Student: The target is a phage integrase N-terminal SAM-like domain-containing protein from Actinomycetes, possibly just one domain of it: METILLAPSASLPVEDRLHLAIAAYLARYKDLSRKHAATDLRAFVSWCQERGLQPLQAQRPHIELYVRWMQEQARYKPSTVSRRLSVVIGFFRTCVIDGVLEHSPADYVRRPHVPPESPTLA

The starting design is a 72-residue minibinder: MKKKFESEKDILAFLSELYENGYGPEYDKLIARLVREAPQEAIDRLIERGKGYFDPLEYEDFLKALEEARKQ

The two are predicted to dock like this:
């Protein structure tokens, strides 16, 4: 019998809860898009782990620091910063929808401006 | 003589490396090396295959990075 169905994710070790939450988010994507979303989410997870922060315990200031780190330390282009922030926002919203978290720490994070790349001279 | 970019696998591997480096300084170094060392045929294949690989705004950044690197 499926004993894992008797316990919600809260009874799992922290790493297993995170991996399950990541897998649930990535299930919305397939093929190349899934590979890209996984890469983008891994960048956030690695940033957290290098700082001793558990990703599922991140708070809004941590997510704002991640955005600033991408801009100032990693020096990613604005389009990449915006996309990787969007993946983090989507991940935490999925966590709320799935009952992993009660509130998203990414709510109210200000999105950086992304200049248009193509000229619209007319 | 290096046999870089002979196969589709090599093309996709390079595109994957660019994506992973997040369009930051290591990305710019990869682009500069590409422009300096790769035959134009390989660059043309990367341009063609990059269109379906990157998001549209990041594909435009890729093309711009190539153009800027050629000026140097």
């Amino acid at each position: 019998m499926e004993t894992i169905l008797l316990a919600p994710s809260a009874s799992l070790p922290v790493e297993d809860r995170l991996h399950l939450a990541i897998a649930a988010y990535l299930a919305r994507y397939k093929d190349l898009s899934r590979k890209h979303a996984a890469t983008d989410l891994r960048a956030f997870v690695s940033w957290c782990q290098e700082r001793g922060l558990q990703p599922l315990q991140a708070q809004r200031p941590h997510i704002e620091l991640y955005v600033r780190w991408m801009q100032e330390q990693a020096r990613y282009k604005p389009s990449t910063v915006s996309r990787r922030l969007s993946v983090v926002i989507g991940f935490f919203r999925t966590c709320v929808i799935d009952g992993v978290l009660e509130h998203s720490p990414a709510d109210y994070v200000r999105r950086p401006h992304v200049p248009p790349e193509s000229p619209t001279l007319a | 003589m290096k046999k870089k970019f002979e196969s589709e696998k090599d093309i996709l591997a390079f595109l994957s490396e660019l994506y992973e480096n997040g369009y930051g300084p290591e990305y710019d170094k990869l682009i500069a090396r590409l422009v300096r060392e790769a035959p134009q045929e390989a660059i043309d294949r990367l341009i063609e295959r990059g269109k379906g690989y990157f998001d549209p705004l990041e594909y435009e950044d890729f093309l711009k990075a190539l153009e800027e690197a050629r000026k140097q």

What is the site like?

Tutor: The target offers helical residues L32, K35, H36, T39, D40, A74, S79, T80, R83 and R84, plus a loop of R75, Y76 and K77, so the surface is rich in positive charge. Every structure and binding outcome here is computed, and none is measured.

Student: Does the first variant, R49→V + G52→D, hold on to the target more tightly?

Tutor: Seemingly not; its predicted grip loosens, so the starting design remains our baseline. In binder helix 3, R49 has no lasting target contact and G52 only grazes the target's L32. The variant cannot be placed reliably, and these sparse contacts don't explain the loss.

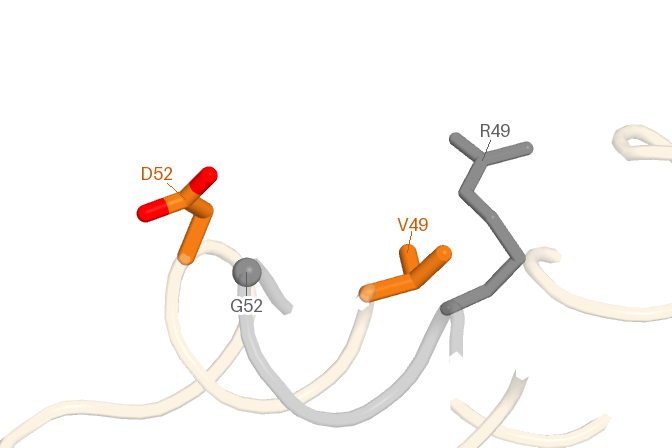
R49→V + G52→D, with old side chains gray and new ones orange; target residues, blue in close-ups, are too distant to appear. Here and below, any dashes link polar atoms that lie close in one sampled model; some don't hold up in repeat predictions, and the text doesn't count them.

Student: Would E58→M likely compromise the binder's hold?

Tutor: Yes, the predicted hold weakens. E58, in binder helix 4, hydrogen-bonds to the target's T80 and lies against R83, forming a salt bridge. Methionine's placement is uncertain, but it has no charge to pair with arginine, which plausibly explains the loss. E58 stays.

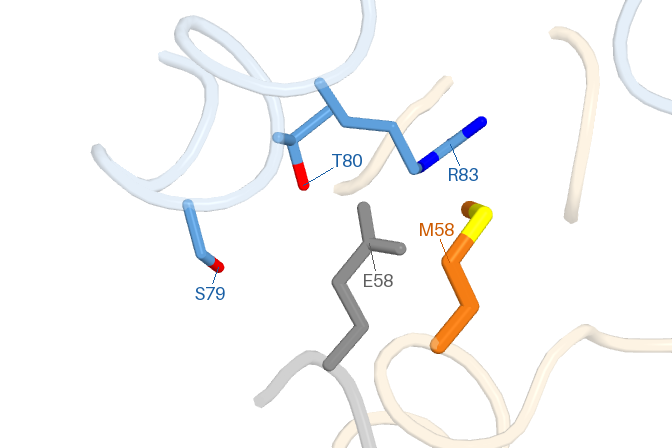
E58→M beside target residues S79, T80 and R83.

Student: Is Y19→L + D61→Y harmful or helpful?

Tutor: Very harmful, according to the prediction. Y19, in binder helix 1, nestles against the target's H36, T39, D40 and R83, hydrogen-bonds to D40 and R83, and has a backbone hydrogen bond with R84. D61, in helix 4, touches the target's K77 and hydrogen-bonds to S79. No dependable arrangement emerges for the variant. Leucine lacks tyrosine's reach and hydroxyl, and tyrosine at 61 removes a negative charge, so either swap could be responsible. Both are dropped.

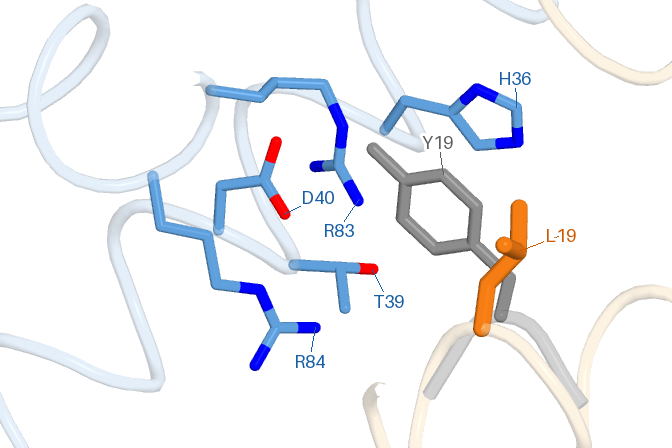
Y19→L overlaid on the earlier design's pose, with target residues H36, T39, D40, R83 and R84.

Student: Does G22→N + E60→L give a tighter grip?

Tutor: Seemingly not; the modelled grip loosens greatly, and the baseline stands. The binder's loop residue G22 skims the target's Y76, K77, T80 and R84, while E60 in helix 4 has no regular partner. The variant's contacts are uncertain. Asparagine may crowd a turn that suits glycine, but this step doesn't separate that from losing the glutamate.

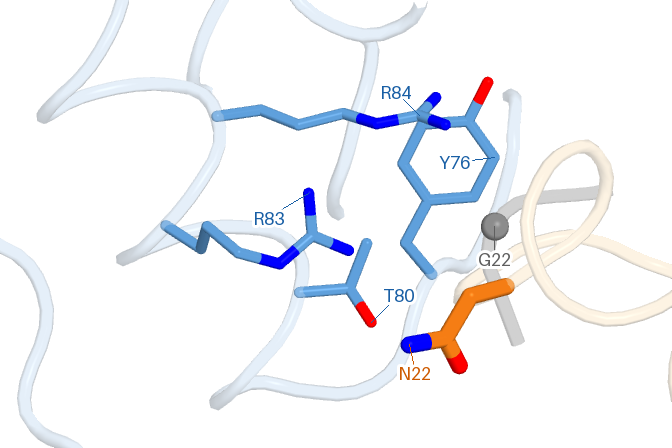
G22→N overlaid on the earlier design's pose, with target residues Y76, T80, R83 and R84.

Student: Would Y53→R + E58→K likely compromise the hold?

Tutor: Yes, severely, in the prediction, so neither is kept. Y53, in binder helix 3, rests on the target's L32 and H36, and E58 pairs with R83. The variant finds no convincing position. Both swaps bring positive charge toward an already positive surface, so repulsion is a reasonable guess, alongside lost aromatic packing.

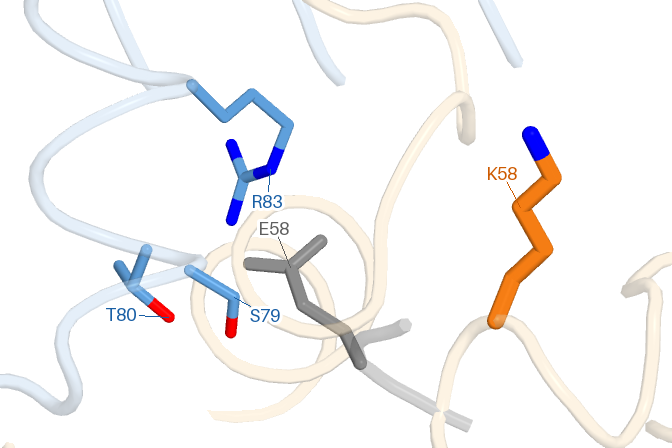
E58→K overlaid on the earlier design's pose, with target residues S79, T80 and R83.

Student: Is S16→D + Y23→G harmful or helpful?

Tutor: Very helpful, apparently: predicted binding is far stronger, and both swaps enter the baseline. In binder helix 1, S16's hydrogen bond to the target's K35 becomes a salt bridge from D16. In the binder's loop, Y23 lies against the target's K77 and T80 and bonds backbone to backbone with K77, whereas G23 only brushes R75, Y76 and K77. Its neighbour G22 takes over that bond and adds a backbone hydrogen bond with T80, while the binder's Y53 gains a hydrogen bond to H36. Glycine may let the loop settle better, though the new charge pair could matter as much.

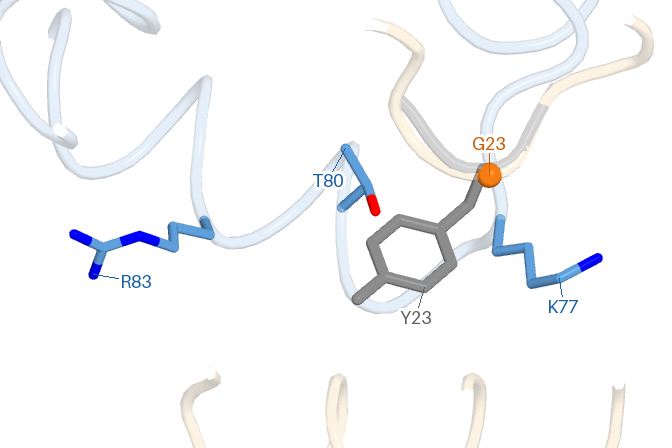
Y23→G beside target residues K77, T80 and R83.

Student: Does the E58→D variant hold on more tightly?

Tutor: Seemingly not; its predicted grip stays similar. In this baseline, the binder's E58 simply leans on the target's R83. The shorter aspartate makes a salt bridge with R83 and a hydrogen bond to S79. The binder's G24 also gains a backbone bond to the target's R75, and its L57 meets S79. These additions bring no clear advantage, so E58 remains.

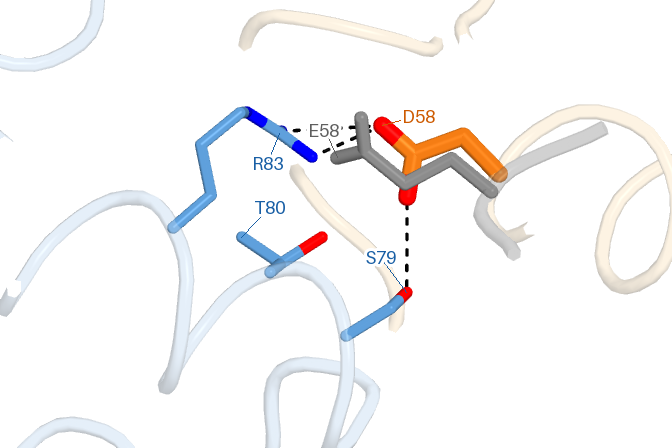
E58→D beside target residues S79, T80 and R83.

Student: Would L46→I + E58→D likely compromise the hold?

Tutor: Unlikely; the computed hold stays about the same, and the baseline is unchanged. Binder position 46, in helix 3, has no persistent target contact with either side chain. D58 again engages the target's S79 and R83, and the G24 bond to R75 reappears. Either acid seems acceptable at 58.

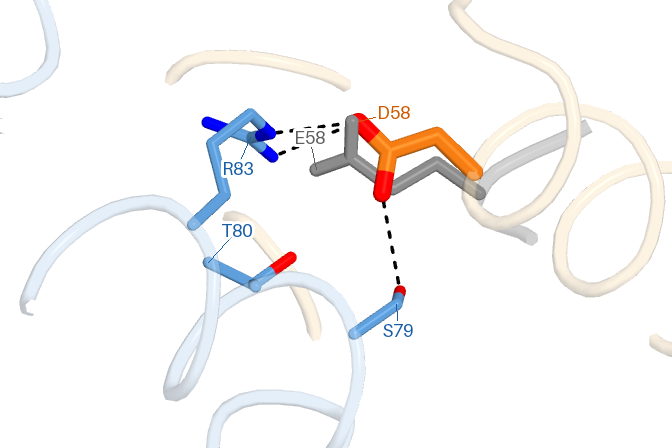
E58→D in the L46→I + E58→D variant, with target residues S79, T80 and R83.

Student: Is A32→K + E58→D harmful or helpful?

Tutor: Neither, by the prediction, so neither is carried forward. The binder's D58 and G24 repeat those same bonds. Position 32, in helix 2, doesn't engage the target as alanine or lysine, which may be why a positive charge is tolerated there.

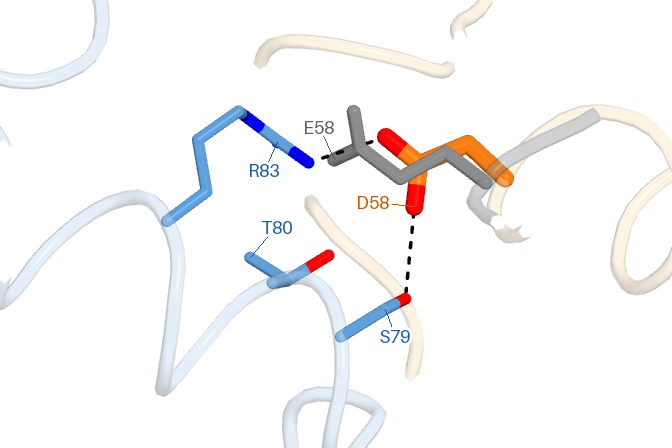
E58→D in the A32→K + E58→D variant, with target residues S79, T80 and R83.

Student: Does L46→I alone tighten the grip?

Tutor: Seemingly not; the modelled grip is similar, and L46 stays. One hydrophobic side chain replaces another outside the interface. The binder's G24 bonds to the target's R75 here too, so that bond doesn't require D58, and the binder's Y27 settles against K77 without evident benefit.

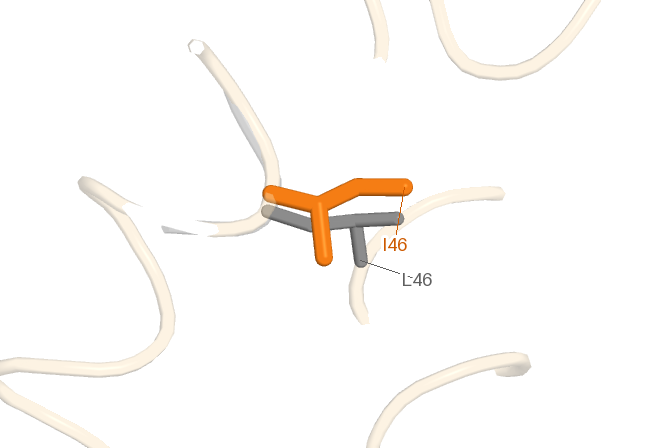
L46→I, with no target residue near enough to show.

Student: Would Y27→E likely compromise the hold?

Tutor: Yes, a weaker hold is expected, so Y27 is retained. This residue in binder helix 2 only grazes the target's K77, before and after, so the contacts don't explain it. Perhaps the ring helps support the binder's own fold.

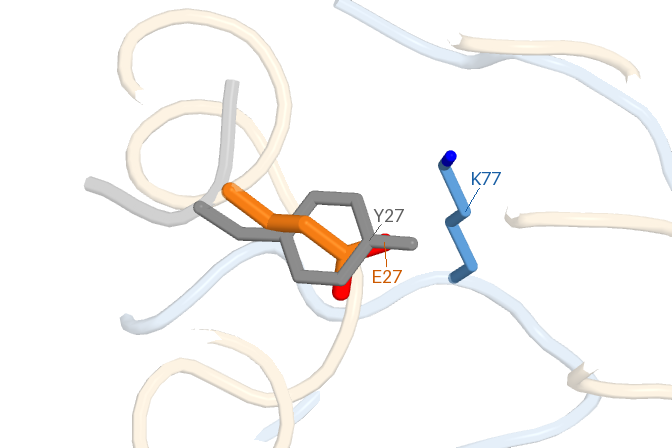
Y27→E beside target residue K77.

Student: Is G24→E harmful or helpful?

Tutor: Very harmful, the prediction suggests, and the swap is discarded. The binder's loop residue G24 lightly touches the target's A74, R75 and Y76. Glutamate lies along R75, bonds to its backbone and forms salt bridges with R75 and K77; the binder's Y27 and E58 also gain contact with K77 and S79, respectively. However, the binder's G22 loses its hydrogen bonds with K77 and T80. The loop's fit around G22 seems to be worth more than the added charge pairs.

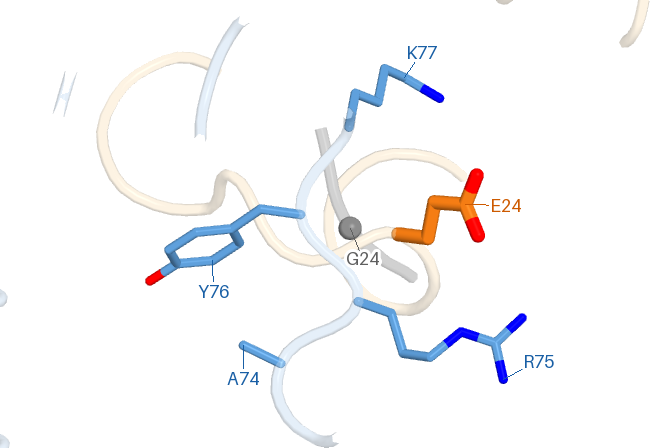
G24→E beside target residues A74, R75, Y76 and K77.

Student: Does the R45→K + L46→I variant hold on more tightly?

Tutor: Seemingly not; its predicted grip is much the same. Both are conservative swaps in binder helix 3, with no sustained target contact before or after. The baseline stands.

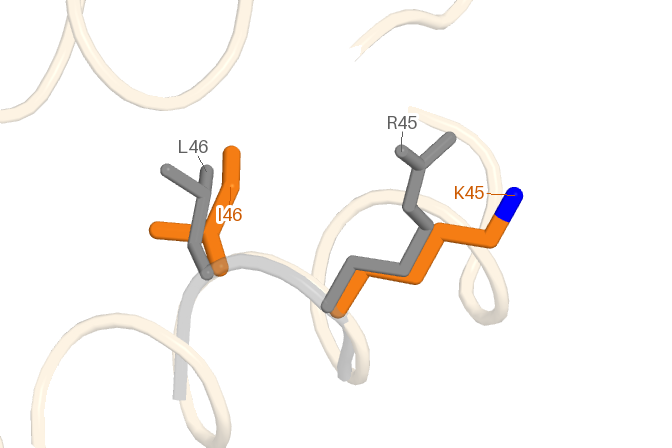
R45→K + L46→I, with no target residue near enough to show.

Student: Would D55→P likely compromise the hold?

Tutor: Unlikely; the hold is predicted to tighten, and P55 joins the baseline. D55, in the binder loop before helix 4, forms a salt bridge with the target's R83. Proline instead sits against both H36 and R83. Elsewhere, the binder's G24 gains the backbone bond to R75 and its L57 meets S79, while hydrogen bonds from its Y19 to R83 and Y53 to H36 disappear. Proline may stiffen the loop and supply a snug nonpolar surface, with the binder's E58 now pairing with R83's charge.

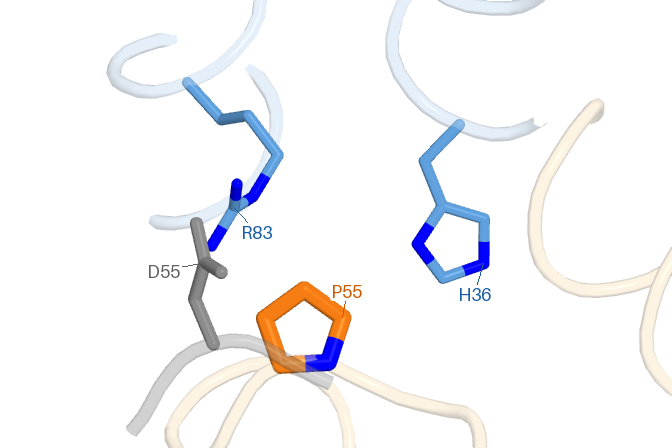
D55→P beside target residues H36 and R83.

Student: Is L57→E harmful or helpful?

Tutor: Harmful to predicted binding, apparently, so L57 stays. This leucine in binder helix 4 rests against the target's S79, which glutamate scarcely touches. The binder's G24 also loses its bond to R75, although its Y19 regains packing and a hydrogen bond with R83. Nonpolar contact probably serves this spot better than another charge.

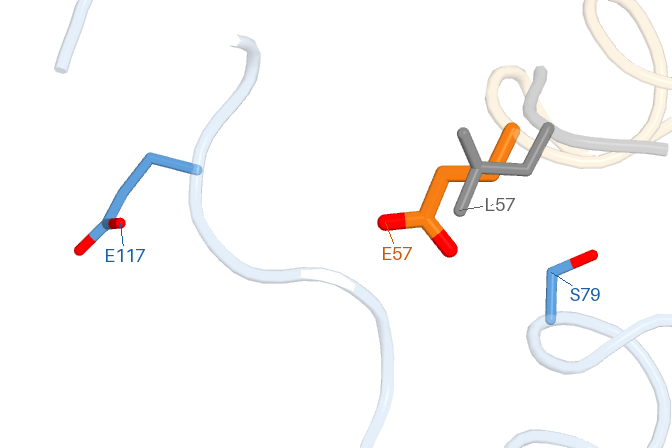
L57→E with target residues S79 and E117.

Student: Does E58→S + D61→F give a tighter grip?

Tutor: Seemingly not; the computed grip is far looser, and neither swap is kept. In binder helix 4, S58 gives up the salt bridge to the target's R83 and only skims it and K77. F61 still touches K77 but loses aspartate's hydrogen bond to S79. The binder's Y53, P55 and L57 also lose their packing against H36, R83 and S79, respectively. Its Y19 re-engages R83 and Y53 bonds to K35, evidently without compensating. Removing both acids may unseat this side of the binder, though their shares are unclear.

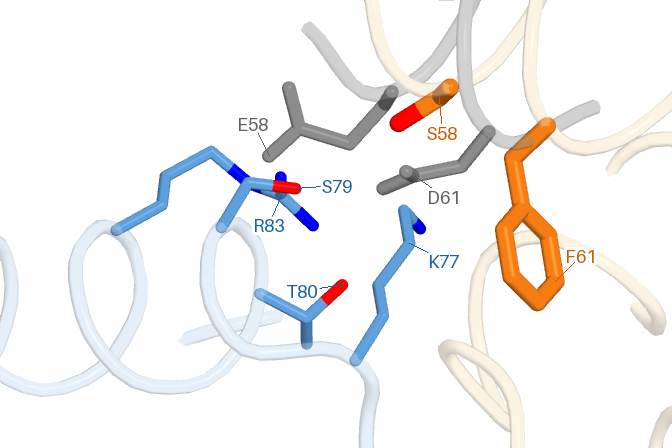
E58→S + D61→F beside target residues K77, S79, T80 and R83.

Student: Which design comes out best overall?

Tutor: The one carrying S16→D + Y23→G + D55→P. It is predicted to bind far better than the start, with a confidently modelled interface: MKKKFESEKDILAFLDELYENGGGPEYDKLIARLVREAPQEAIDRLIERGKGYFPPLEYEDFLKALEEARKQ

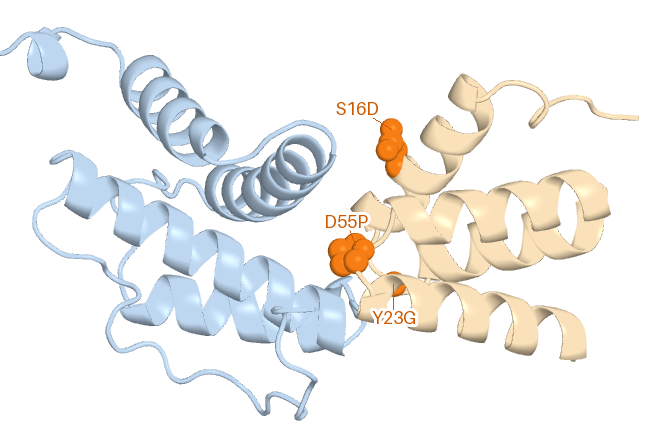
The whole final complex, with the target pale blue, the binder pale orange and side chains that differ from the start as orange spheres.

Student: So what does this target want from a binder?

Tutor: The predictions favor acids at particular binder positions: D16 facing the target's K35, glutamate or aspartate at 58 facing R83, and D61 by K77 and S79. They favor aromatic Y19 across the target's H36, T39 and D40, and Y53 on L32 and H36, although 16, 19, 53 and 61 are only changed in paired swaps. The binder's E20, never varied, contacts T39 and R84.

They also favor a glycine-rich binder loop at 22 to 24, whose backbone bonds with the target's R75, K77 and T80, along with proline at 55 against H36 and R83, leucine at 57 against S79, and tyrosine kept at 27.

They disfavor removing the acid at 58, putting glutamate at 24, 27 or 57, and possibly enlarging G22. Even on this positive surface, extra negative charge seems useful only where it preserves packing and backbone fit.